# Side-chain substitutions in a minibinder against a Nonomuraea anti-sigma factor

A tyrosine in a loop near the N-terminus marks this site, beside β-strands bearing both hydrophobic and charged side chains. The target is an anti-sigma regulatory factor (Ser/Thr protein kinase) from Nonomuraea, and the binder is a 71-residue minibinder.

Target sequence: MRVAAKNPPYAGIKVWFVSEIDDRALLPGLARRELRAWMGDHPALADLEAIASELVTNAVLHGEGAWVRMSLRAVEERERPFWRLSVVDPGLSASVPMPRMPGPHETTGRGLWMVDSLTNGCWETSLTQMGERVVSALLPR

Starting binder: MKLVIKQPGLYAYEVDDNNIEIFVWKLPDGKLFVDVINYANKNLGKKILDPDPPEEEIEEVIKELLEKVRQ

Backbone model:
């Protein structure tokens, strides 16, 4: 077996169902709490909380979607260690009409600038064939 | 493939590819959402299954999605 020692398990995964949240504007704070629970006193926590808060805020702003998923995984890119933080929402896929996340340009300004700065440009957004929106960010470990 | 996260209503699997993520999770209506993401080429595959499928069906779906996202 090839040694995949640089491919450790997830630090955490959480799915929220929006119908179970009293106020969807609370979701970014809940995301920060999950990251704190997953990472404890890890040096990257503050940066990951800021990134997660922005990504989840954007998922909420576009969402009449039924759920939001956040995950954090230790990965390697070109043999360099990163945290990959991903936020996924149903976009168009839930059979519920909802605004799609505009491209990265809608988040231009404070939030996108912060994510871009903290990740040194290593973030991206994608749509699946079924319309789900995936936003991911790489942060050096 | 190896099951690496097992929580109520949420499973994550791992393959020997740092860019592949595989999730299986329960929707509020009881159906299962299976998704596979390949971050290297940005392909994503998904399939929704009726509730309580046999484990073999879940594994077959994951294999199909893996083939799709690796192309």
């Amino acid at each position: 077996m090839r040694v995949a020692a640089k491919n450790p398990p997830y630090a955490g995964i959480k799915v929220w169902f929006v119908s179970e949240i009293d106020d969807r504007a609370l979701l970014p704070g809940l995301a920060r709490r999950e990251l704190r629970a997953w990472m404890g006193d890890h040096p990257a926590l503050a940066d990951l909380e800021a990134i997660a808060s922005e990504l989840v805020t954007n998922a909420v702003l576009h969402g009449e979607g039924a759920w939001v998923r956040m995950s954090l995984r230790a990965v390697e890119e070109r043999e360099r260690p990163f945290w990959r933080l991903s936020v996924v929402d149903p976009g168009l896929s839930a059979s519920v009409p909802m605004p799609r996340m505009p491209g990265p340009h809608e988040t231009t300004g404070r939030g996108l600038w912060m994510v871009d700065s903290l990740t040194n440009g290593c973030w991206e957004t994608s749509l699946t064939q079924m319309g789900e929106r995936v936003v991911s960010a790489l942060l050096p470990r | 493939m190896k099951l690496v996260i097992k929580q109520p209503g949420l499973y994550a699997y791992e393959v020997d590819d740092n860019n592949i993520e595989i999730f299986v999770w329960k929707l509020p209506d009881g159906k299962l959402f299976v998704d596979v993401i390949n971050y290297a080429n940005k392909n994503l595959g998904k399939k929704i299954l009726d509730p309580d499928p046999p484990e073999e069906e879940i594994e077959e779906v994951i294999k199909e999605l893996l083939e799709k996202v690796r192309q």

All structures and outcomes here are computed predictions, and none has been checked by experiment. Each variant alters the working design, meaning the best binder so far.

## 1. Binder positions 18 and 68

The substitution p.Asn18Glu changes a loop residue hydrogen-bonded to the backbone of target Glu76, while p.Lys68Glu changes a helix residue without stable target contact. Predicted binding is essentially unchanged, so the starting design stays. Glu18 keeps that bond and adds contacts with target Val75 and Arg84, to no evident benefit.

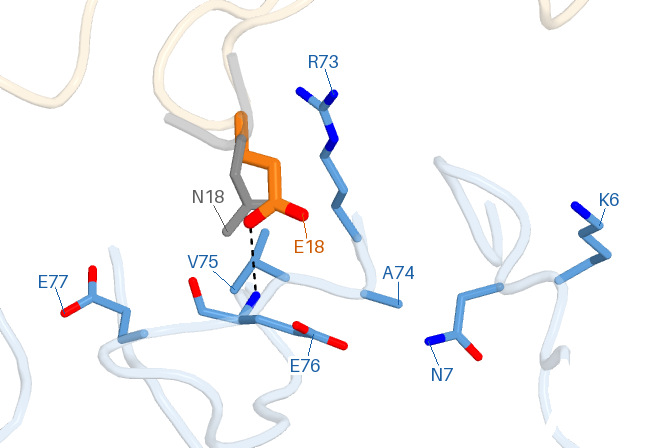
The p.Asn18Glu site near target Val75 and Glu76, with the old side chain gray, the new one orange and target residues blue. These views use one predicted model apiece and draw its polar contacts as dashes; the text counts only contacts that most of the models share.

## 2. Binder positions 19 and 23

Loop residue Asn19 grazes target Glu77 and Arg84, and Phe23, in strand 3, rests against target Tyr10, Ile13 and Arg69. With p.Asn19Thr and p.Phe23Tyr, the variant underperforms in silico. Its placement is uncertain, so contacts cannot explain why.

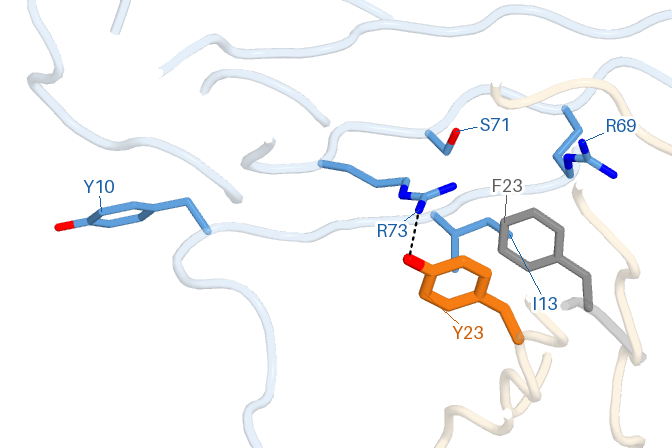
The p.Phe23Tyr site with target Tyr10, Ile13 and Arg69.

## 3. Binder positions 12 and 21

Here p.Ala12Trp and p.Glu21Trp replace strand residues touching target Tyr10, with Glu21 also forming salt bridges to target Arg73 and Arg84. Predicted binding is reduced. No reliable complex emerges, perhaps because the bulky indoles crowd the tyrosine.

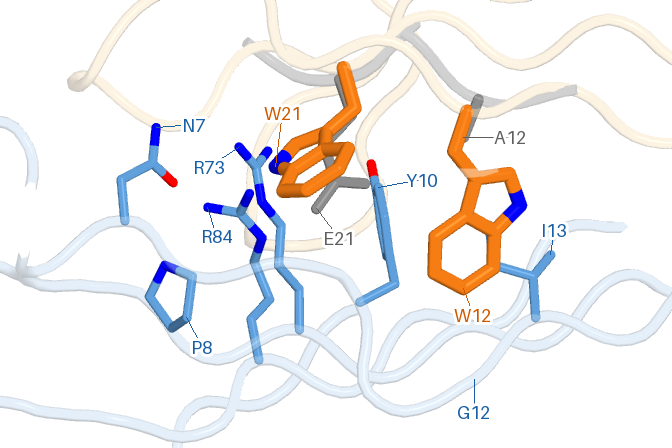
Substitutions p.Ala12Trp and p.Glu21Trp, overlaid on the earlier pose, with target Tyr10, Arg73 and Arg84.

## 4. Binder positions 10 and 44

The pair p.Leu10Gln and p.Leu44Glu replaces leucines in strands 2 and 5 that contact target Ile13 and Thr128, respectively. Predicted binding is greatly improved, and this becomes the working design. Gln10 hydrogen-bonds to the backbone of target Val15. Glu44 hydrogen-bonds to target Thr128 and lies against Met130 and Glu132, despite the latter's like charge. The new bonds plausibly anchor both strands, although this variant cannot apportion the credit.

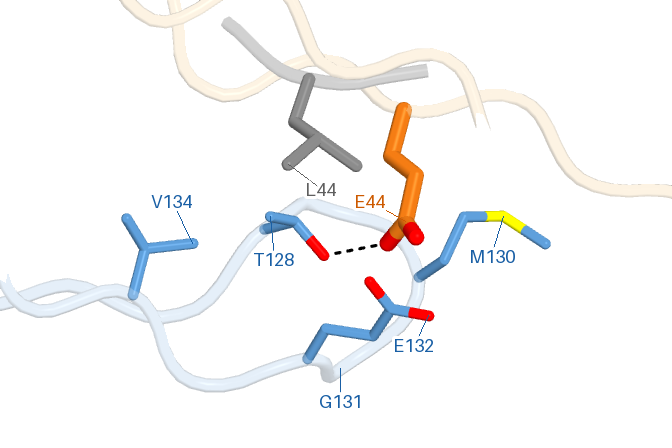
The p.Leu44Glu site with target Thr128, Met130 and Glu132.

## 5. Binder positions 19 and 27

Next, p.Asn19Asp alters a loop residue skimming target Arg84, and p.Leu27Met a strand 3 residue lying against target Phe17. The variant comes out behind in the prediction. Asp19 brings negative charge near target Glu77, and Met27 scarcely reaches Phe17, so either repulsion or looser packing could be responsible.

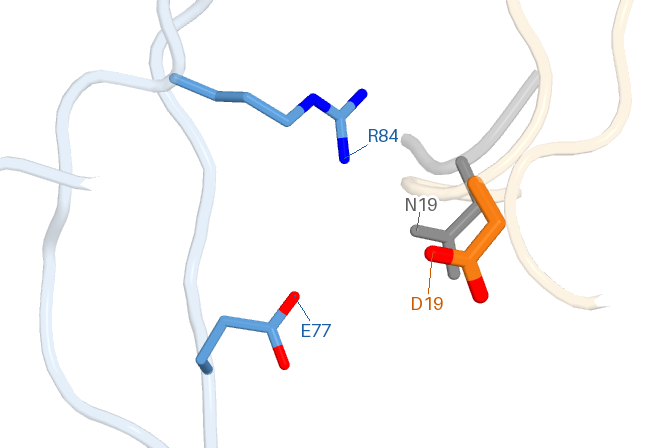
The p.Asn19Asp site with target Glu77 and Arg84.

## 6. Binder positions 23 and 46

Phe23 now contacts target Ile13, Val15 and Arg69, while Lys46, in strand 5, touches target Met130 and pairs with Glu132. Together, p.Phe23Met and p.Lys46Arg are predicted to diminish binding. Both replacements keep their partners, and Arg46 adds a hydrogen bond to the Met130 backbone, leaving no clear explanation.

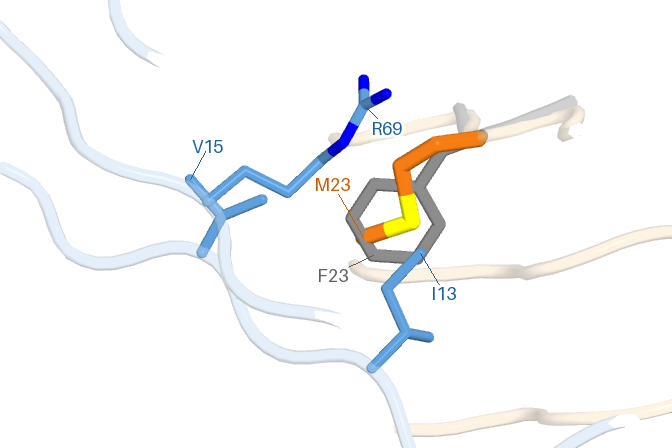
The p.Phe23Met site with target Ile13, Val15 and Arg69.

## 7. Binder positions 14 and 22

The charge reversal p.Glu14Arg affects a strand 2 contact with target Pro9, and p.Ile22Gln a strand 3 residue brushing target Tyr10. Predicted binding is much weaker, and the binder cannot be placed reliably. Repulsion from target Arg73 or a destabilized binder sheet might contribute.

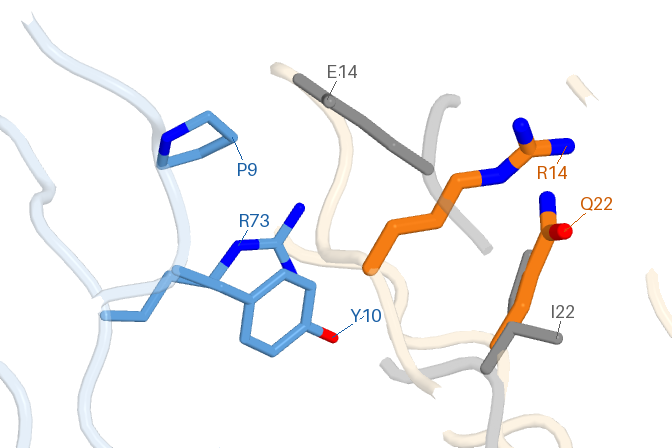
Substitutions p.Glu14Arg and p.Ile22Gln, overlaid on the earlier pose, with target Pro9, Tyr10 and Arg73.

## 8. Binder position 37

Alone, p.Ile37Phe enlarges a strand 4 residue nestled against target Val88 and Thr128. Predicted binding is sharply reduced. The resulting arrangement is uncertain, but the rigid ring probably does not fit where isoleucine does.

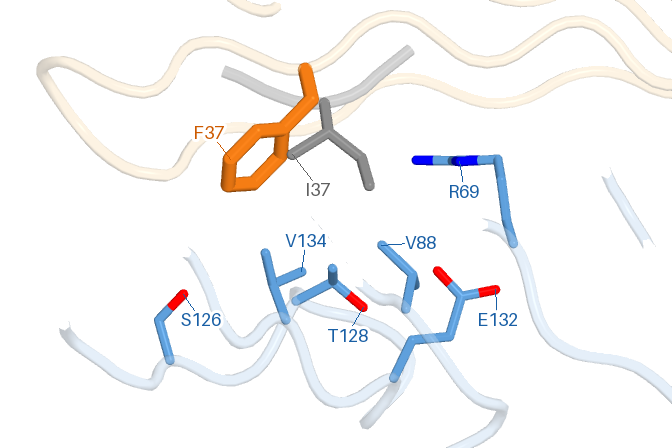
The p.Ile37Phe site with target Val88, Thr128 and Val134.

## 9. Binder position 44

The reversion p.Glu44Leu removes the glutamate contacting target Thr128, Met130 and Glu132. It comes out far behind in the prediction. Leucine touches only Thr128, and its side chain cannot hydrogen-bond. This isolates Glu44 as important and suggests that its bond and broader packing outweigh repulsion from Glu132.

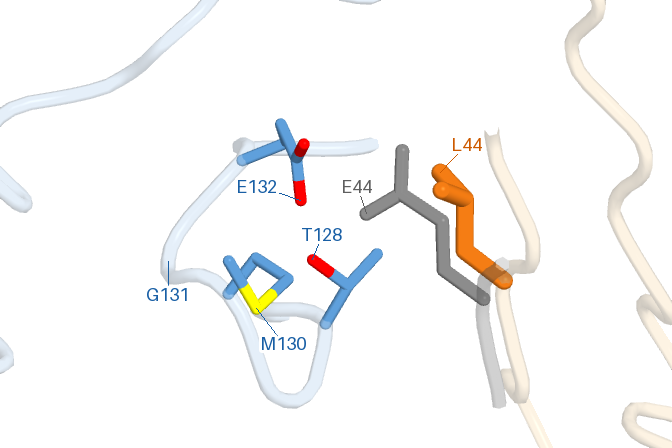
The p.Glu44Leu site with target Thr128, Met130 and Glu132.

## 10. Binder positions 18 and 27

Asn18 now bonds through its backbone to target Arg73 and Arg84, and Leu27 meets target Phe17. Combining p.Asn18Glu with p.Leu27Phe makes predicted binding much weaker. Glu18 adds contacts with target Val75 and Glu76, and Phe27 retains Phe17. Binder Glu21, however, exchanges its bonds to target Arg69 and Ser71 for a salt bridge with Arg84, a possibly costly shift.

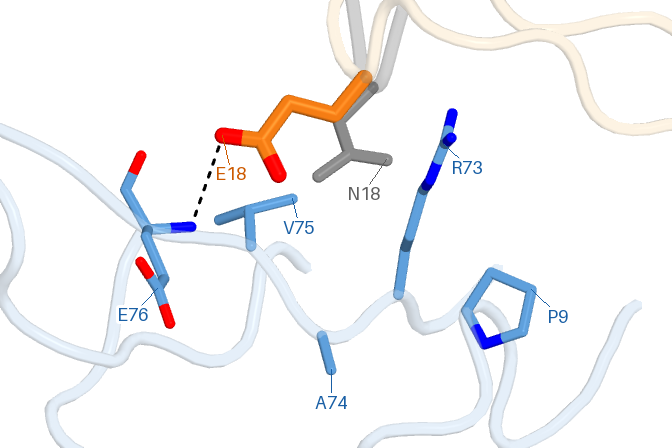
The p.Asn18Glu site with target Arg73, Val75 and Glu76.

## 11. Binder positions 7 and 13

In strand 1, p.Gln7Val replaces a residue hydrogen-bonded to the backbone of target Ile13; in strand 2, p.Tyr13Met replaces one grazing target Tyr10. The variant markedly underperforms in silico and yields no trustworthy complex. Valine's inability to form that side-chain bond is one possible cause.

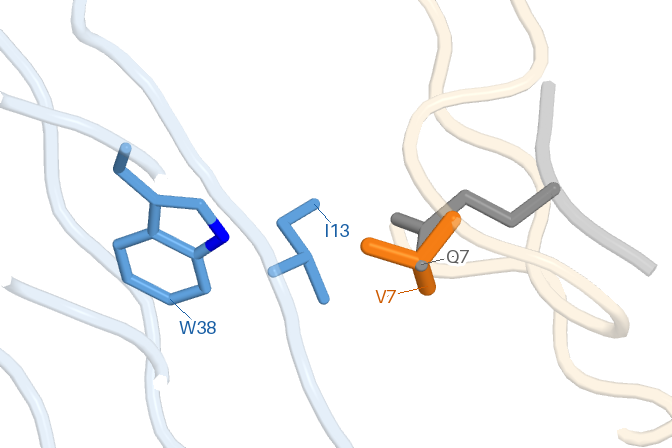
The p.Gln7Val site with target Ile13 and Trp38.

## 12. Binder position 18

The single substitution p.Asn18Asp adds charge to the loop residue whose backbone bonds to target Arg73 and Arg84. It is predicted to boost binding and joins the working design. Asp18 gains contact with target Val75 and a hydrogen bond to the Glu76 backbone. Glutamate makes these contacts too, so aspartate's shorter reach may matter, though glutamate appears only alongside other substitutions.

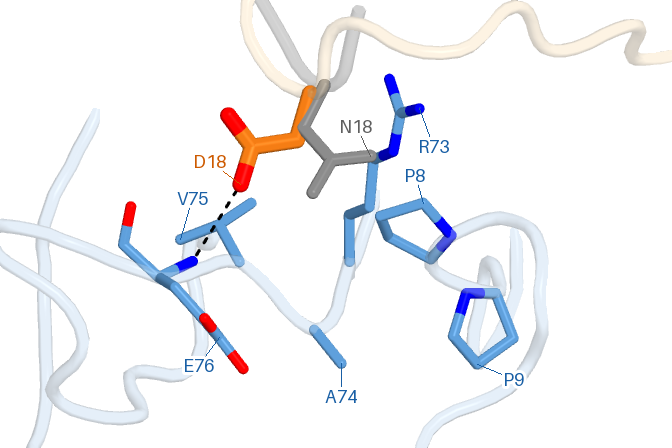
The p.Asn18Asp site with target Arg73, Val75 and Glu76.

## 13. Binder positions 23 and 24

In strand 3, p.Phe23Ile replaces the ring against target Ile13, Val15 and Arg69, while p.Val24Ala trims a residue without lasting target contact. The variant outperforms the working design in silico and replaces it. Ile23 keeps Ile13 and Arg69, while binder Ala12 and Phe33 gain contact with target Ile13 and Trp67, respectively. Smaller side chains may let the sheets settle closer, but neither substitution can be credited alone.

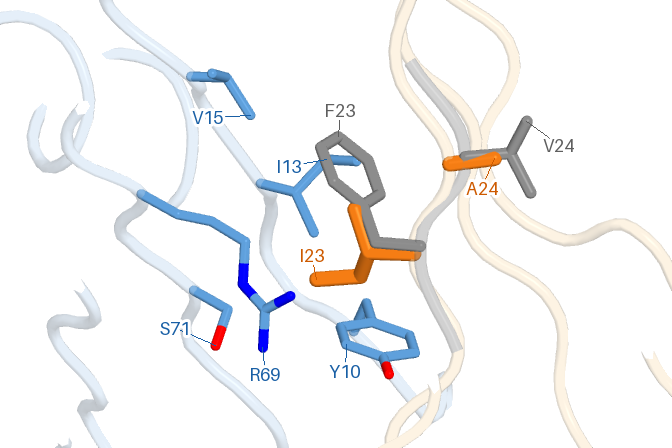
Substitutions p.Phe23Ile and p.Val24Ala with target Ile13, Val15 and Arg69.

## 14. Binder positions 10 and 25

Gln10 bonds to the backbone of target Val15, and Trp25, in strand 3, covers target Val15, Phe17, Trp67 and Arg69. With p.Gln10Leu and p.Trp25Phe, predicted binding is about the same, and neither is retained. Leu10 returns to target Ile13, and Phe25 keeps tryptophan's partners. Both positions seem tolerant, unless opposing effects cancel.

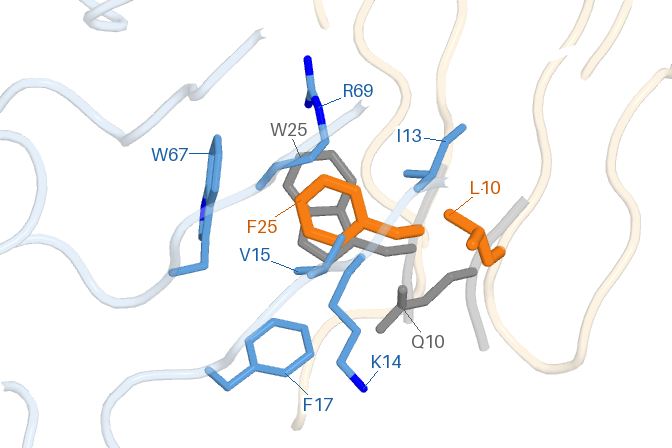
Substitutions p.Gln10Leu and p.Trp25Phe with target Ile13, Val15, Phe17 and Trp67.

## 15. Binder positions 10 and 18

Here p.Gln10Tyr replaces the partner of target Val15, and p.Asp18Glu lengthens the residue contacting target Arg73, Val75, Glu76 and Arg84. Predicted binding is greatly reduced. Tyr10 keeps the Val15 bond and spreads over target Ile13 and Lys14, but Glu18 lacks the Arg73 bond. Binder Gln7 and Ala12 also lose Ile13, suggesting that neighboring contacts are displaced.

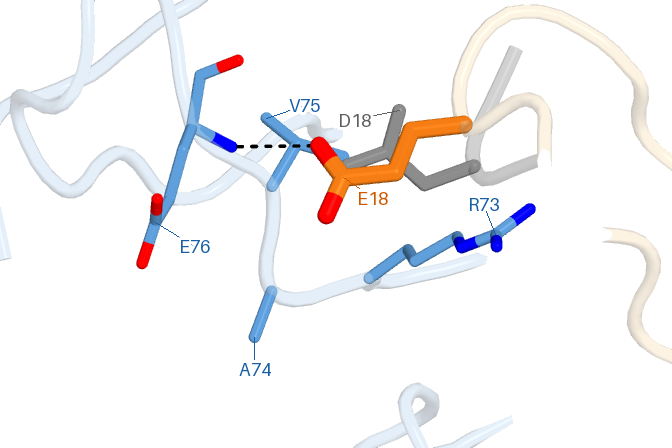
The p.Asp18Glu site with target Arg73, Val75 and Glu76.

## 16. Binder positions 15 and 46

The substitution p.Val15Tyr enlarges a loop residue just reaching target Arg73, while p.Lys46Leu removes the lysine engaging target Met130 and Glu132. The variant falls far behind in the prediction, with no dependable placement. Leucine cannot form the salt bridge to Glu132, although tyrosine's bulk could also be responsible.

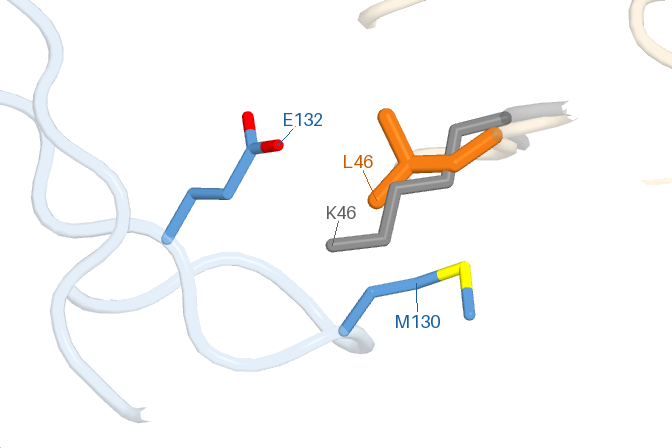
Substitution p.Lys46Leu, overlaid on the earlier pose, with target Met130 and Glu132.

## 17. Binder positions 4 and 7

In strand 1, p.Val4Glu replaces a contact with target Pro9 and Tyr10, and p.Gln7Thr shortens the residue bonded to the backbone of target Ile13. Predicted binding is far weaker. Glu4 makes no persistent contact, and Thr7 only skims target Ile13 and Lys14, suggesting that this strand loses its hold.

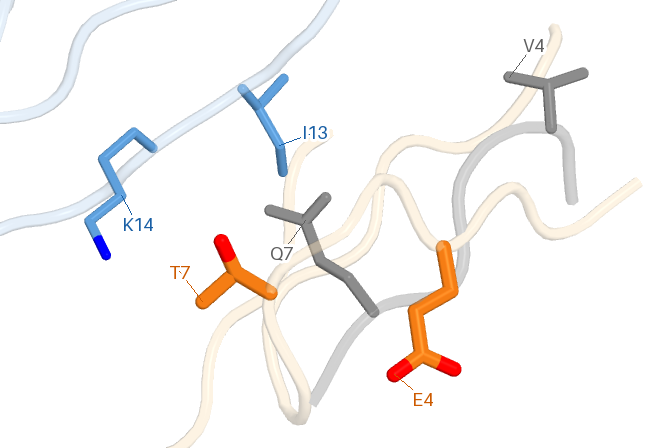
Substitutions p.Val4Glu and p.Gln7Thr with target Ile13 and Lys14, the old binder overlaid on the new pose.

## What the predictions favor

The best design overall is variant 13, carrying p.Leu10Gln, p.Asn18Asp, p.Phe23Ile, p.Val24Ala and p.Leu44Glu. Its predicted binding is far stronger than that of the starting design, and its interface is modelled with confidence.

Final binder: MKLVIKQPGQYAYEVDDDNIEIIAWKLPDGKLFVDVINYANKNEGKKILDPDPPEEEIEEVIKELLEKVRQ

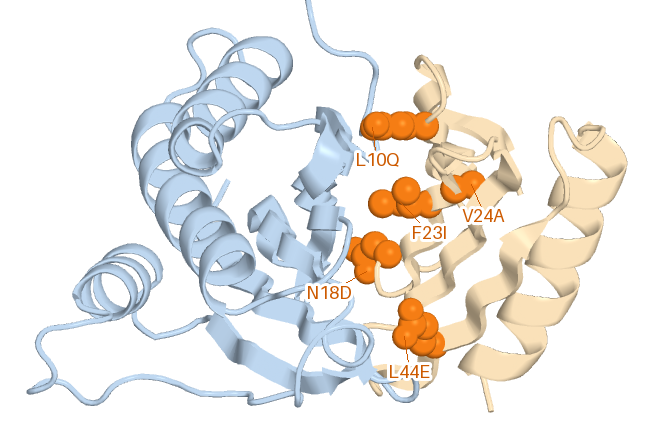
The final complex, with the target pale blue, the binder pale orange and side chains that differ from the start as orange spheres.

The clearest predicted preferences, each isolated by a single substitution, are Glu44 against target Thr128, Asp18 beside target Val75 and Glu76, and isoleucine over phenylalanine at binder position 37.

Around target Tyr10 and Ile13, the predictions favor compact nonpolar side chains at binder positions 4, 5, 12 and 23, with Gln7 reaching the target backbone. Either tryptophan or phenylalanine at binder position 25 appears to suit target Phe17 and Trp67. Charge pairs complete the modelled interface: binder Glu21 and Asp35 meet target Arg69, while binder Lys42 and Lys46 meet target Glu124 and Glu132, respectively.

Paired substitutions give more tentative warnings. They argue against large aromatics at binder positions 10, 12, 15 and 21, acids at 4 and 19, and the removal of Gln7 or Lys46.